Antibody variants against a TROVE domain-containing protein

The site on this TROVE domain-containing protein from Sphingobacteriaceae posed a problem of mixed chemistry. Its largely helical surface placed tyrosines and aliphatic side chains among acidic and basic ones, so the binder, an antibody Fv, had to cover oily groups without stranding polar ones away from water. All structures and binding effects described here were predicted computationally, not measured at the bench.

Target sequence: MKLSTVAKVIARQSPEAYRSAVKMCEPCITNPSVIPAIHKAIKETYPELDRTDESILFAATVYTAYSPACLLASGVDRAPNGIRKVMCEVMGWQDAPVCNYYADLGRAYIKGAKFKERVSSILLGFQQFSVRSNQIELF

Starting design: VH: QVQLQESGPGLVKPSETLSLTCTVSGFSVSDDDWHWVRQAPGKGLEWLGVIDGKGDTAYNTPFTSRLTISVDTSKNQFSLKLSSVTAADTAVYYCARDEFGTFRHWGQGTLVTVSS VL: EIVLTQSPDFQSVTPKEKVTITCRASQSVSHVLHWYQQKPDQSPKLLIKHAIFLESGIPSRFSGSGSGTDFTLTINSLEAEDAATYYCQQSYNGRYTFGQGTKLEIK

Co-folded model of the target and the binder:
């Protein structure tokens, strides 16, 4: 069964659930210049993380703010190239495939309540940059 | 430095309850997730369950009716109770800290023998 | 529930040889698979995390690869100290599992 068929059934049979899902996919922050500050906040809040775990949390946090659909969906949704380029510059990653690898790990771990709480804790400090009316919503 | 240490009786009679405590030092038990893992003599590692700092748990399916994991934040400890034990529950029991889905920090392990 | 099946269960190997151990998951675990070494009477020791990342302090002769359902631990130029039992572990869905173990002996 195709996912588009399931989405059409949900949109018709439960329009409130469909609208909620659409809202979960909308980015909260769009300005790439905020990304370096997010990394700095992670290092200040969780200084004990090794580079790998820091990278996973960073990728998950940026995607939650800039491209939440990439974390919530299985499949091939991609963050905009401008976002991944800045992420690679901040972290010293060679290219977008390295960024995608950390994002894949973030997608797996965001299902856990503790990891999600860490992401949410970081993003609370960035509410002023949200393009949405209120605050950056948690999943 | 984070350290974990298991404690409890080394011998438990069949049908009784196995009870162990893990004392955590160098880190607050309320800030991470904590696991129990066991290893029967000559056998592999078997995951038992996990508890978070709020007391929410998940157990390996075979143990859901017998296993209780709890946390005591005032003592910086978490504990395991396994009821109605048999000889099959004889094992080394480890406590471990969850760090991004991995176990970097383990207790030394404590052997619990179930015997008359 | 996610079952991890390791191969082989046991292997006797000559020093300096390349050793490959596999771990197969019953369903995809993405990259969320880790490798441990355990020597007799010791706690397990983390070697490789998130499929490919070497833990600090682990010799570079150890490497990991794979994603989804098929994972490999490789030991290049085996040393005598590498005689141990090796386990894979997944943490993909909040209910963790270990493989059954692979015991390596040195000839």
């Amino acid at each position: 069964m195709k996912l588009s068929t399931v989405a059409k059934v949900i949109a018709r049979q439960s329009p409130e659930a469909y609208r909620s899902a659409v809202k979960m996919c909308e980015p909260c922050i769009t300005n790439p210049s905020v990304i370096p500050a997010i990394h700095k906040a992670i290092k200040e809040t969780y200084p004990e993380l090794d580079r790998t775990d820091e990278s996973i949390l960073f990728a998950a946090t940026v995607y939650t703010a800039y491209s939440p659909a990439c974390l919530l969906a299985s499949g091939v949704d991609r963050a905009p190239n401008g976002i991944r380029k800045v992420m690679c510059e901040v972290m010293g990653w060679q290219d977008a495939p390295v960024c995608n690898y950390y994002a894949d790990l973030g997608r797996a771990y965001i299902k856990g309540a503790k990891f999600k709480e860490r992401v949410s804790s970081i993003l609370l400090g960035f509410q002023q940059f949200s393009v949405r009316s209120n605050q950056i919503e948690l999943f | 430095q984070v350290q974990l240490q298991e404690s409890g009786p080394g011998l438990v009679k069949p049908s009784e309850t196995l009870s162990l405590t893990c004392t955590v030092s160098g880190f607050s038990v309320s800030d991470d997730d904590w696991h129990w893992v066991r290893q029967a003599p000559g056998k592999g590692l078997e995951w038992l369950g996990v508890i978070d700092g709020k007391g929410d748990t998940a157990y390996n399916t075979p143990f859901t009716s017998r296993l209780t994991i709890s946390v005591d934040t005032s003592k910086n400890q978490f504990s395991l109770k396994l009821s109605s034990v048999t000889a099959a529950d004889t094992a080394v029991y480890y406590c471990a800290r969850d760090e991004f889905g991995t176990f970097r920090h383990w207790g030394q392990g404590t052997l619990v023998t179930v015997s008359s | 529930e996610i079952v991890l099946t390791q191969s082989p269960d046991f292997q006797s190997v000559t020093p300096k040889e390349k050793v490959t151990i596999t771990c197969r998951a019953s369903q995809s675990v993405s990259h969320v698979l880790h490798w441990y070494q355990q020597k007799p009477d010791q706690s397990p020791k983390l070697l490789i995390k998130h499929a490919i990342f070497l833990e600090s302090g682990i010799p570079s002769r150890f490497s990991g690869s794979g994603s989804g359902t098929d994972f490999t631990l490789t030991i290049n130029s085996l040393e005598a100290e590498d005689a141990a039992t090796y386990y894979c572990q997944q943490s993909y869905n909040g209910r963790y599992t270990f493989g059954q173990g692979t015991k390596l002996e040195i000839k």

The prefixes H: and L: mark the binder's heavy and light chains, and unprefixed residues belong to the target. Numbering runs sequentially along each chain, not by an antibody scheme. Each mutant was built from and compared with the template, the best design up to that point.

The first mutant combined L:V32Y and L:H50N. L:Val32, in CDR-L1, had rested against Tyr109. L:His50, in CDR-L2, had hydrogen-bonded to Asp53 and Tyr109, touched Ile56, Leu105 and Tyr109, and made a backbone hydrogen bond to Tyr101. The pair scored far below the template, and no reliable binding pose emerged. Crowding by the tyrosine or loss of the histidine's contacts could have been responsible.

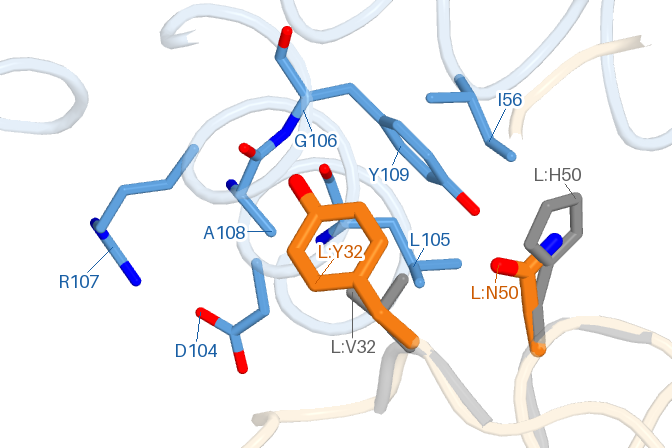
L:H50N and L:V32Y laid onto the template's pose near Ile56, Leu105 and Tyr109, with old side chains gray, new ones orange and target residues blue. Dashes in these pictures mark polar contacts in a single prediction; some don't hold up in repeat predictions, and the text doesn't count them.

L:H50F alone exchanged the histidine bonded to Asp53 and Tyr109 for a purely hydrocarbon ring. It was predicted to diminish binding greatly, and the antibody's placement became uncertain. Phenylalanine makes no side-chain hydrogen bonds and is somewhat larger, which suggested that aromatic character was not enough here.

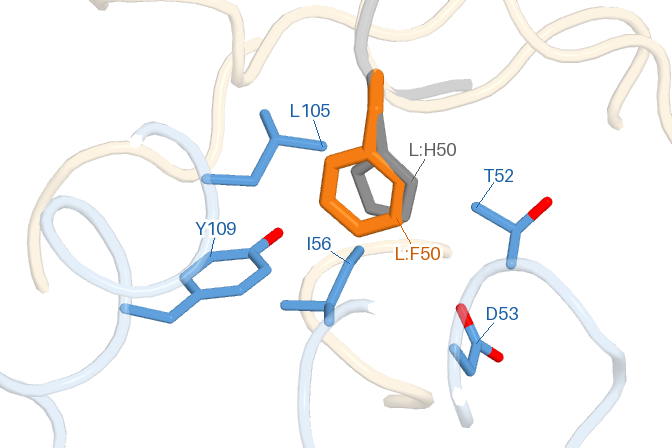
L:H50F with Asp53, Ile56, Leu105 and Tyr109 of the target.

H:F100R came together with L:F53L. H:Phe100, in CDR-H3, had lain among Leu49, Asp53, Ile56 and Phe115, its backbone hydrogen-bonded to Tyr109. L:Phe53, in CDR-L2, had covered Thr52, Tyr101 and Tyr102. This mutant scored far below the template and gave no trustworthy complex. A charged arginine probably suited the mostly nonpolar pocket poorly, though the leucine may have shared the cost.

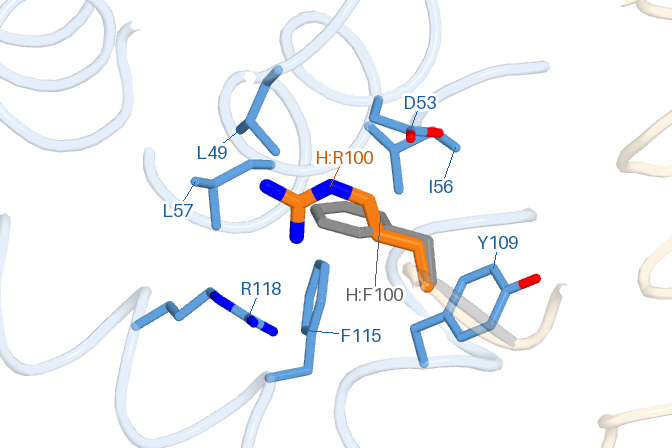
H:F100R laid onto the template's pose among Leu49, Asp53, Ile56 and Phe115.

L:H34F altered a CDR-L1 histidine that had only grazed Tyr109. The mutant scored below the template, with no well-defined pose. So slight a contact did not explain the result, although the histidine may have supported neighboring loops.

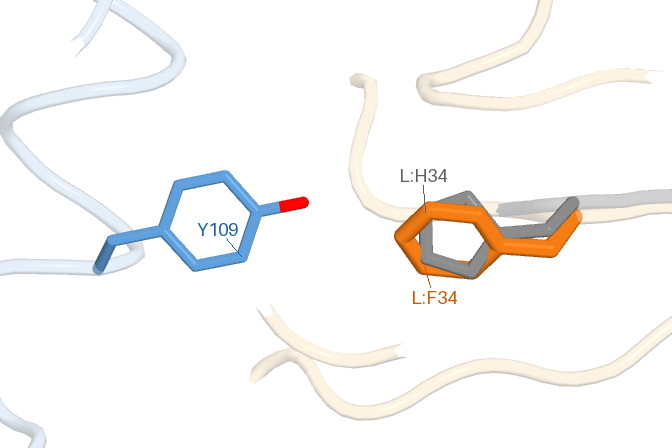
L:H34F beside the target's Tyr109.

H:A58T in CDR-H2 and H:E99D in CDR-H3 replaced two residues that had no consistent contact with the target. Together they were predicted to boost binding, and both entered the template. H:Thr58 still made no steady contact, while H:Asp99 sat near the like-charged Asp53 and H:Arg104 gained a salt bridge to Asp53. The shorter acid may have let the loop settle in favor of that bridge, but neither change was tested alone.

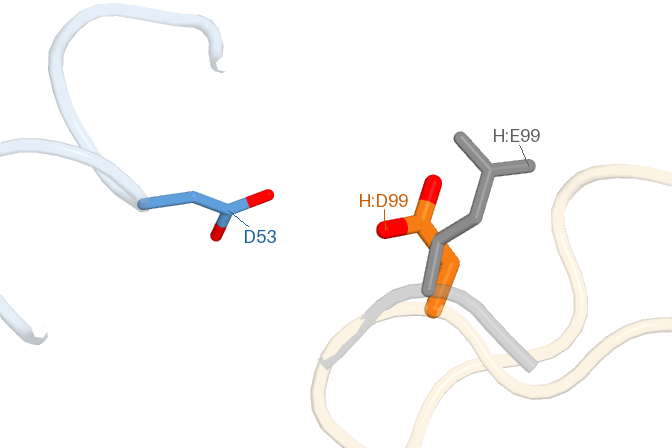
H:E99D beside the target's Asp53.

L:H50I put a branched aliphatic residue in place of the histidine that linked Asp53 and Tyr109 and leaned on Ile56 and Leu105. The result scored far below the template, and its contacts could not be assigned reliably. Like phenylalanine, isoleucine offered hydrophobic surface, but it presumably left the polar partners unsatisfied.

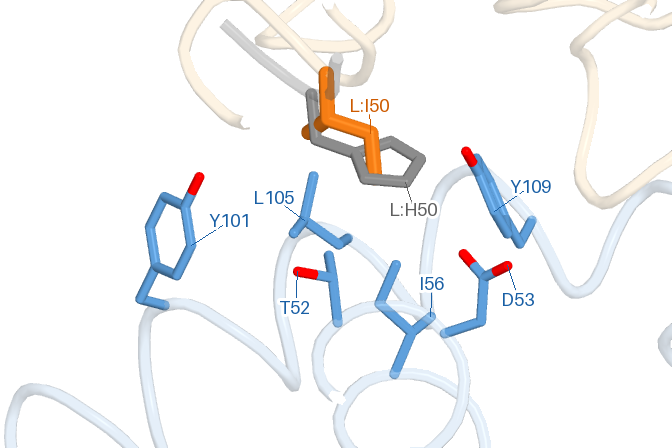
L:H50I with Asp53, Ile56, Leu105 and Tyr109 of the target.

The next mutant carried H:D32Y and L:V32Y. H:Asp32, in CDR-H1, had formed a salt bridge with Arg118, and L:Val32 had touched Tyr109. Binding was predicted to diminish sharply, with no dependable pose. Both mutants containing L:Tyr32 had now fared badly, consistent with limited room near Tyr109, although each carried a second change.

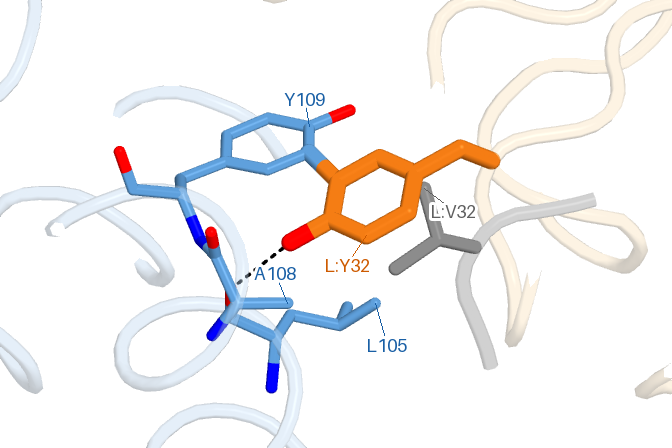
L:V32Y near Leu105, Ala108 and Tyr109 of the target.

H:F100R was then paired with L:N93D. The phenylalanine had occupied the pocket by Leu49 and Phe115, whereas L:Asn93, in CDR-L3, had merely brushed Lys111. This combination scored far below the template and could not be placed with confidence. The arginine, common to two large predicted losses, was the likelier cause, though it was never isolated.

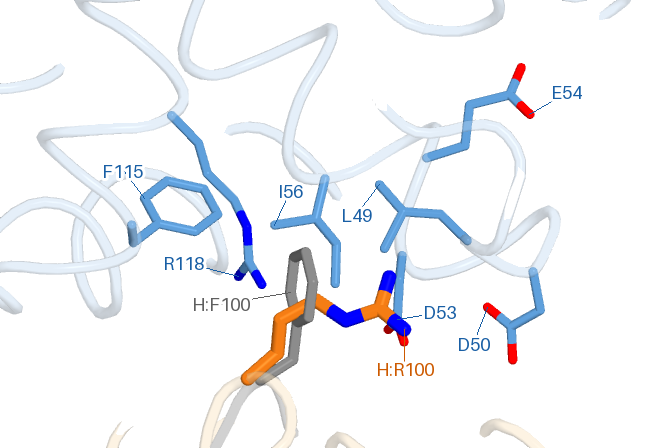
H:F100R laid onto the template's pose near Leu49, Asp53, Ile56, Phe115 and Arg118.

L:H31Y enlarged a CDR-L1 ring that lay against Tyr101 and Leu105 in the template. It scored above the template and was carried forward. The tyrosine kept both neighbors. Elsewhere, H:Asp33 gained hydrogen bonds to the backbone of Ala113 and Lys114, while the salt bridges from H:Asp32 to Arg118 and from H:Arg104 to Asp50 disappeared, as did the contact of L:Lys49 with Thr52. The larger ring may have covered its patch better and slightly reseated the antibody.

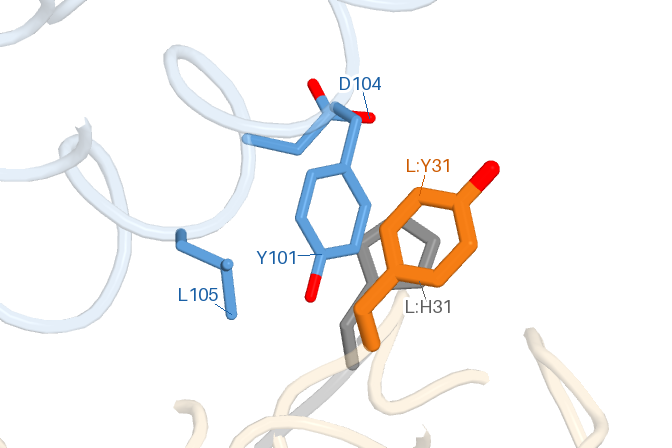
L:H31Y with Tyr101, Asp104 and Leu105 of the target.

L:F53L was next made by itself, at a ring then touching Thr52 and Tyr101. The change was predicted to diminish binding. Leucine reached the same two residues, but H:Asp33 lost its bonds to the target backbone and L:Lys49 lost its salt bridge to Asp53. The bridge from H:Arg104 to Asp50 and the contact of L:Lys49 with Thr52 returned. A shorter, branched side chain perhaps shifted how the whole Fv sat.

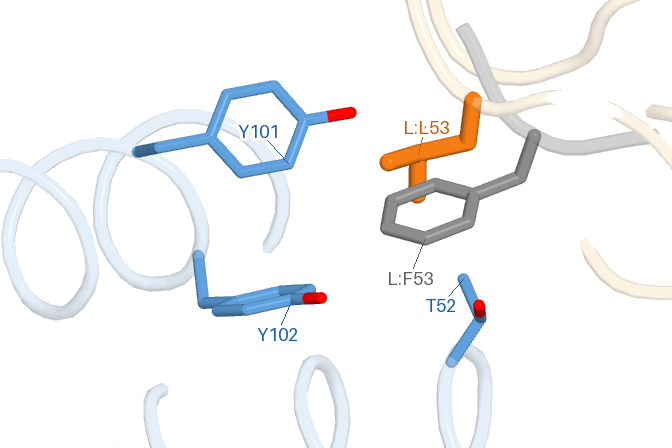
L:F53L with Thr52, Tyr101 and Tyr102 of the target.

L:K49N replaced a framework lysine that had formed salt bridges with both Asp50 and Asp53. The mutant scored far below the template, leaving no credible pose. Short, neutral asparagine probably could neither reach the two acids nor offset their charge.

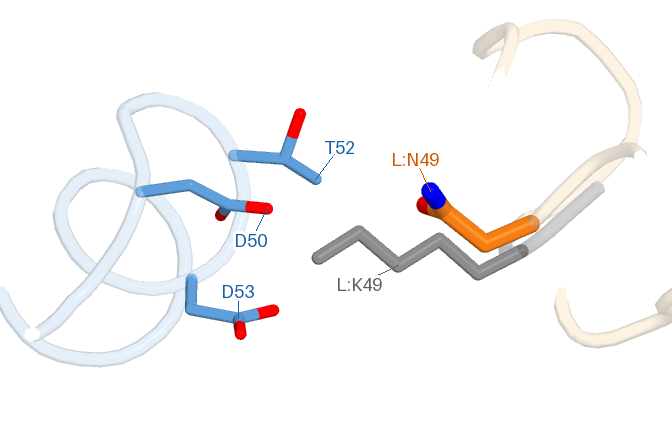
L:K49N near Asp50, Thr52 and Asp53 of the target.

L:V32A accompanied L:F53M. The valine had contacted Ala108 and Tyr109, and the phenylalanine Thr52 and Tyr101. Scoring above the template, this mutant took its place. Alanine retained Tyr109, and methionine touched Thr52, Tyr101 and also Tyr102. In addition, H:Phe100 reached Leu57, L:Tyr31 met Asp104, and L:Asn93 formed a backbone-to-backbone hydrogen bond with Ala108. A smaller residue and a more flexible one may have allowed a closer approach, but their shares could not be separated.

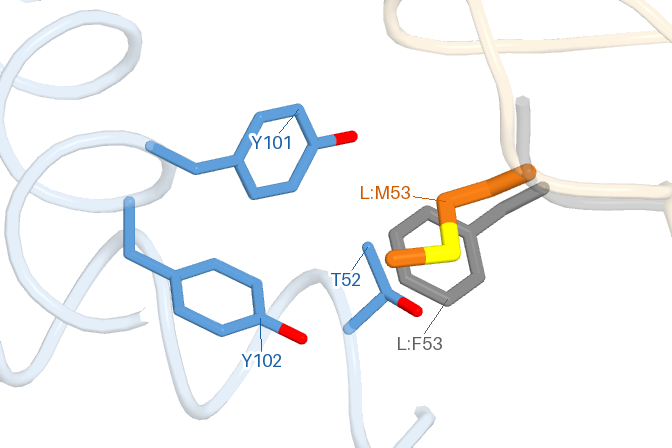
L:F53M with Thr52, Tyr101 and Tyr102 of the target.

H:D99G and L:I52V removed the acid near Asp53 and trimmed a CDR-L2 isoleucine resting on Tyr101. The mutant scored about level with the template, which was kept. Valine still touched Tyr101, and glycine made no lasting contact. H:Arg104 gained a salt bridge to Asp53, and H:Arg97 no longer sat close to Arg118. These apparently kinder charge pairings brought no predicted gain, for reasons the contacts did not reveal.

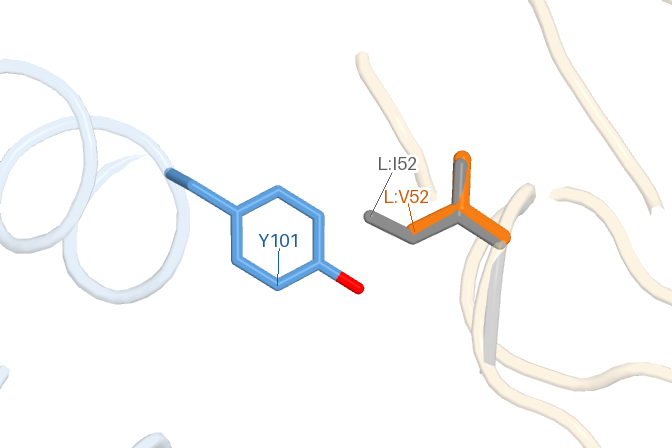
L:I52V beside the target's Tyr101.

H:D32E was combined with L:M53K. By then H:Asp32 only skimmed Lys114 and Arg118, while L:Met53 lay across Thr52, Tyr101 and Tyr102. Predicted binding was essentially unchanged, and neither change was adopted. Glutamate remained peripheral, and lysine ran along Thr52 and Tyr101 and hydrogen-bonded to Tyr102. H:Phe100 lost Leu57, and H:Arg97 was no longer near Arg118. Lysine's long, unbranched chain plausibly stood in for methionine's.

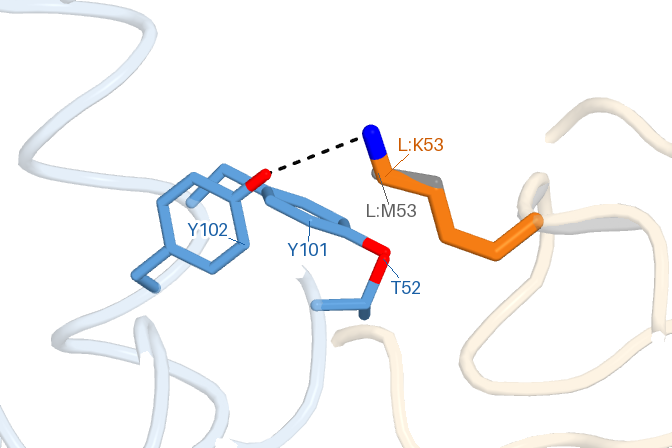
L:M53K with Thr52, Tyr101 and Tyr102 of the target.

The best design overall carried H:A58T, H:E99D, L:H31Y, L:V32A and L:F53M. It scored far above the start, and its interface was predicted with confidence.

Final design: VH: QVQLQESGPGLVKPSETLSLTCTVSGFSVSDDDWHWVRQAPGKGLEWLGVIDGKGDTTYNTPFTSRLTISVDTSKNQFSLKLSSVTAADTAVYYCARDDFGTFRHWGQGTLVTVSS VL: EIVLTQSPDFQSVTPKEKVTITCRASQSVSYALHWYQQKPDQSPKLLIKHAIMLESGIPSRFSGSGSGTDFTLTINSLEAEDAATYYCQQSYNGRYTFGQGTKLEIK

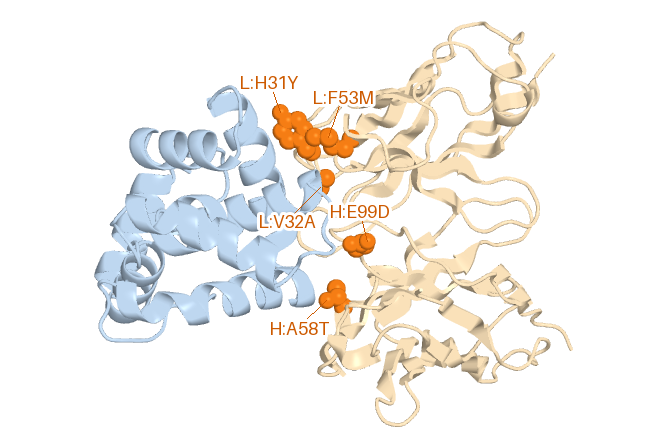
The whole final complex, with the target pale blue, the binder pale orange and side chains that differ from the start as orange spheres.

The predictions favored a binder that answered polar and nonpolar groups together. The clearest preferences were for L:His50, which hydrogen-bonded to Asp53 and Tyr109 amid hydrophobic neighbors, and for the positive L:Lys49 facing Asp50 and Asp53. They also favored tyrosine at L:31 over Tyr101 and Leu105 and, on evidence from paired changes, a hydrophobic ring at H:100, a small residue at L:32 and a long, flexible one at L:53. Positions H:99 and L:52 appeared more tolerant, as did an exchange of acids at H:32. The predictions argued against nonpolar replacements at L:50, loss of the charge at L:49, phenylalanine at L:34 and leucine at L:53, and probably against arginine at H:100 and a bulky ring at L:32.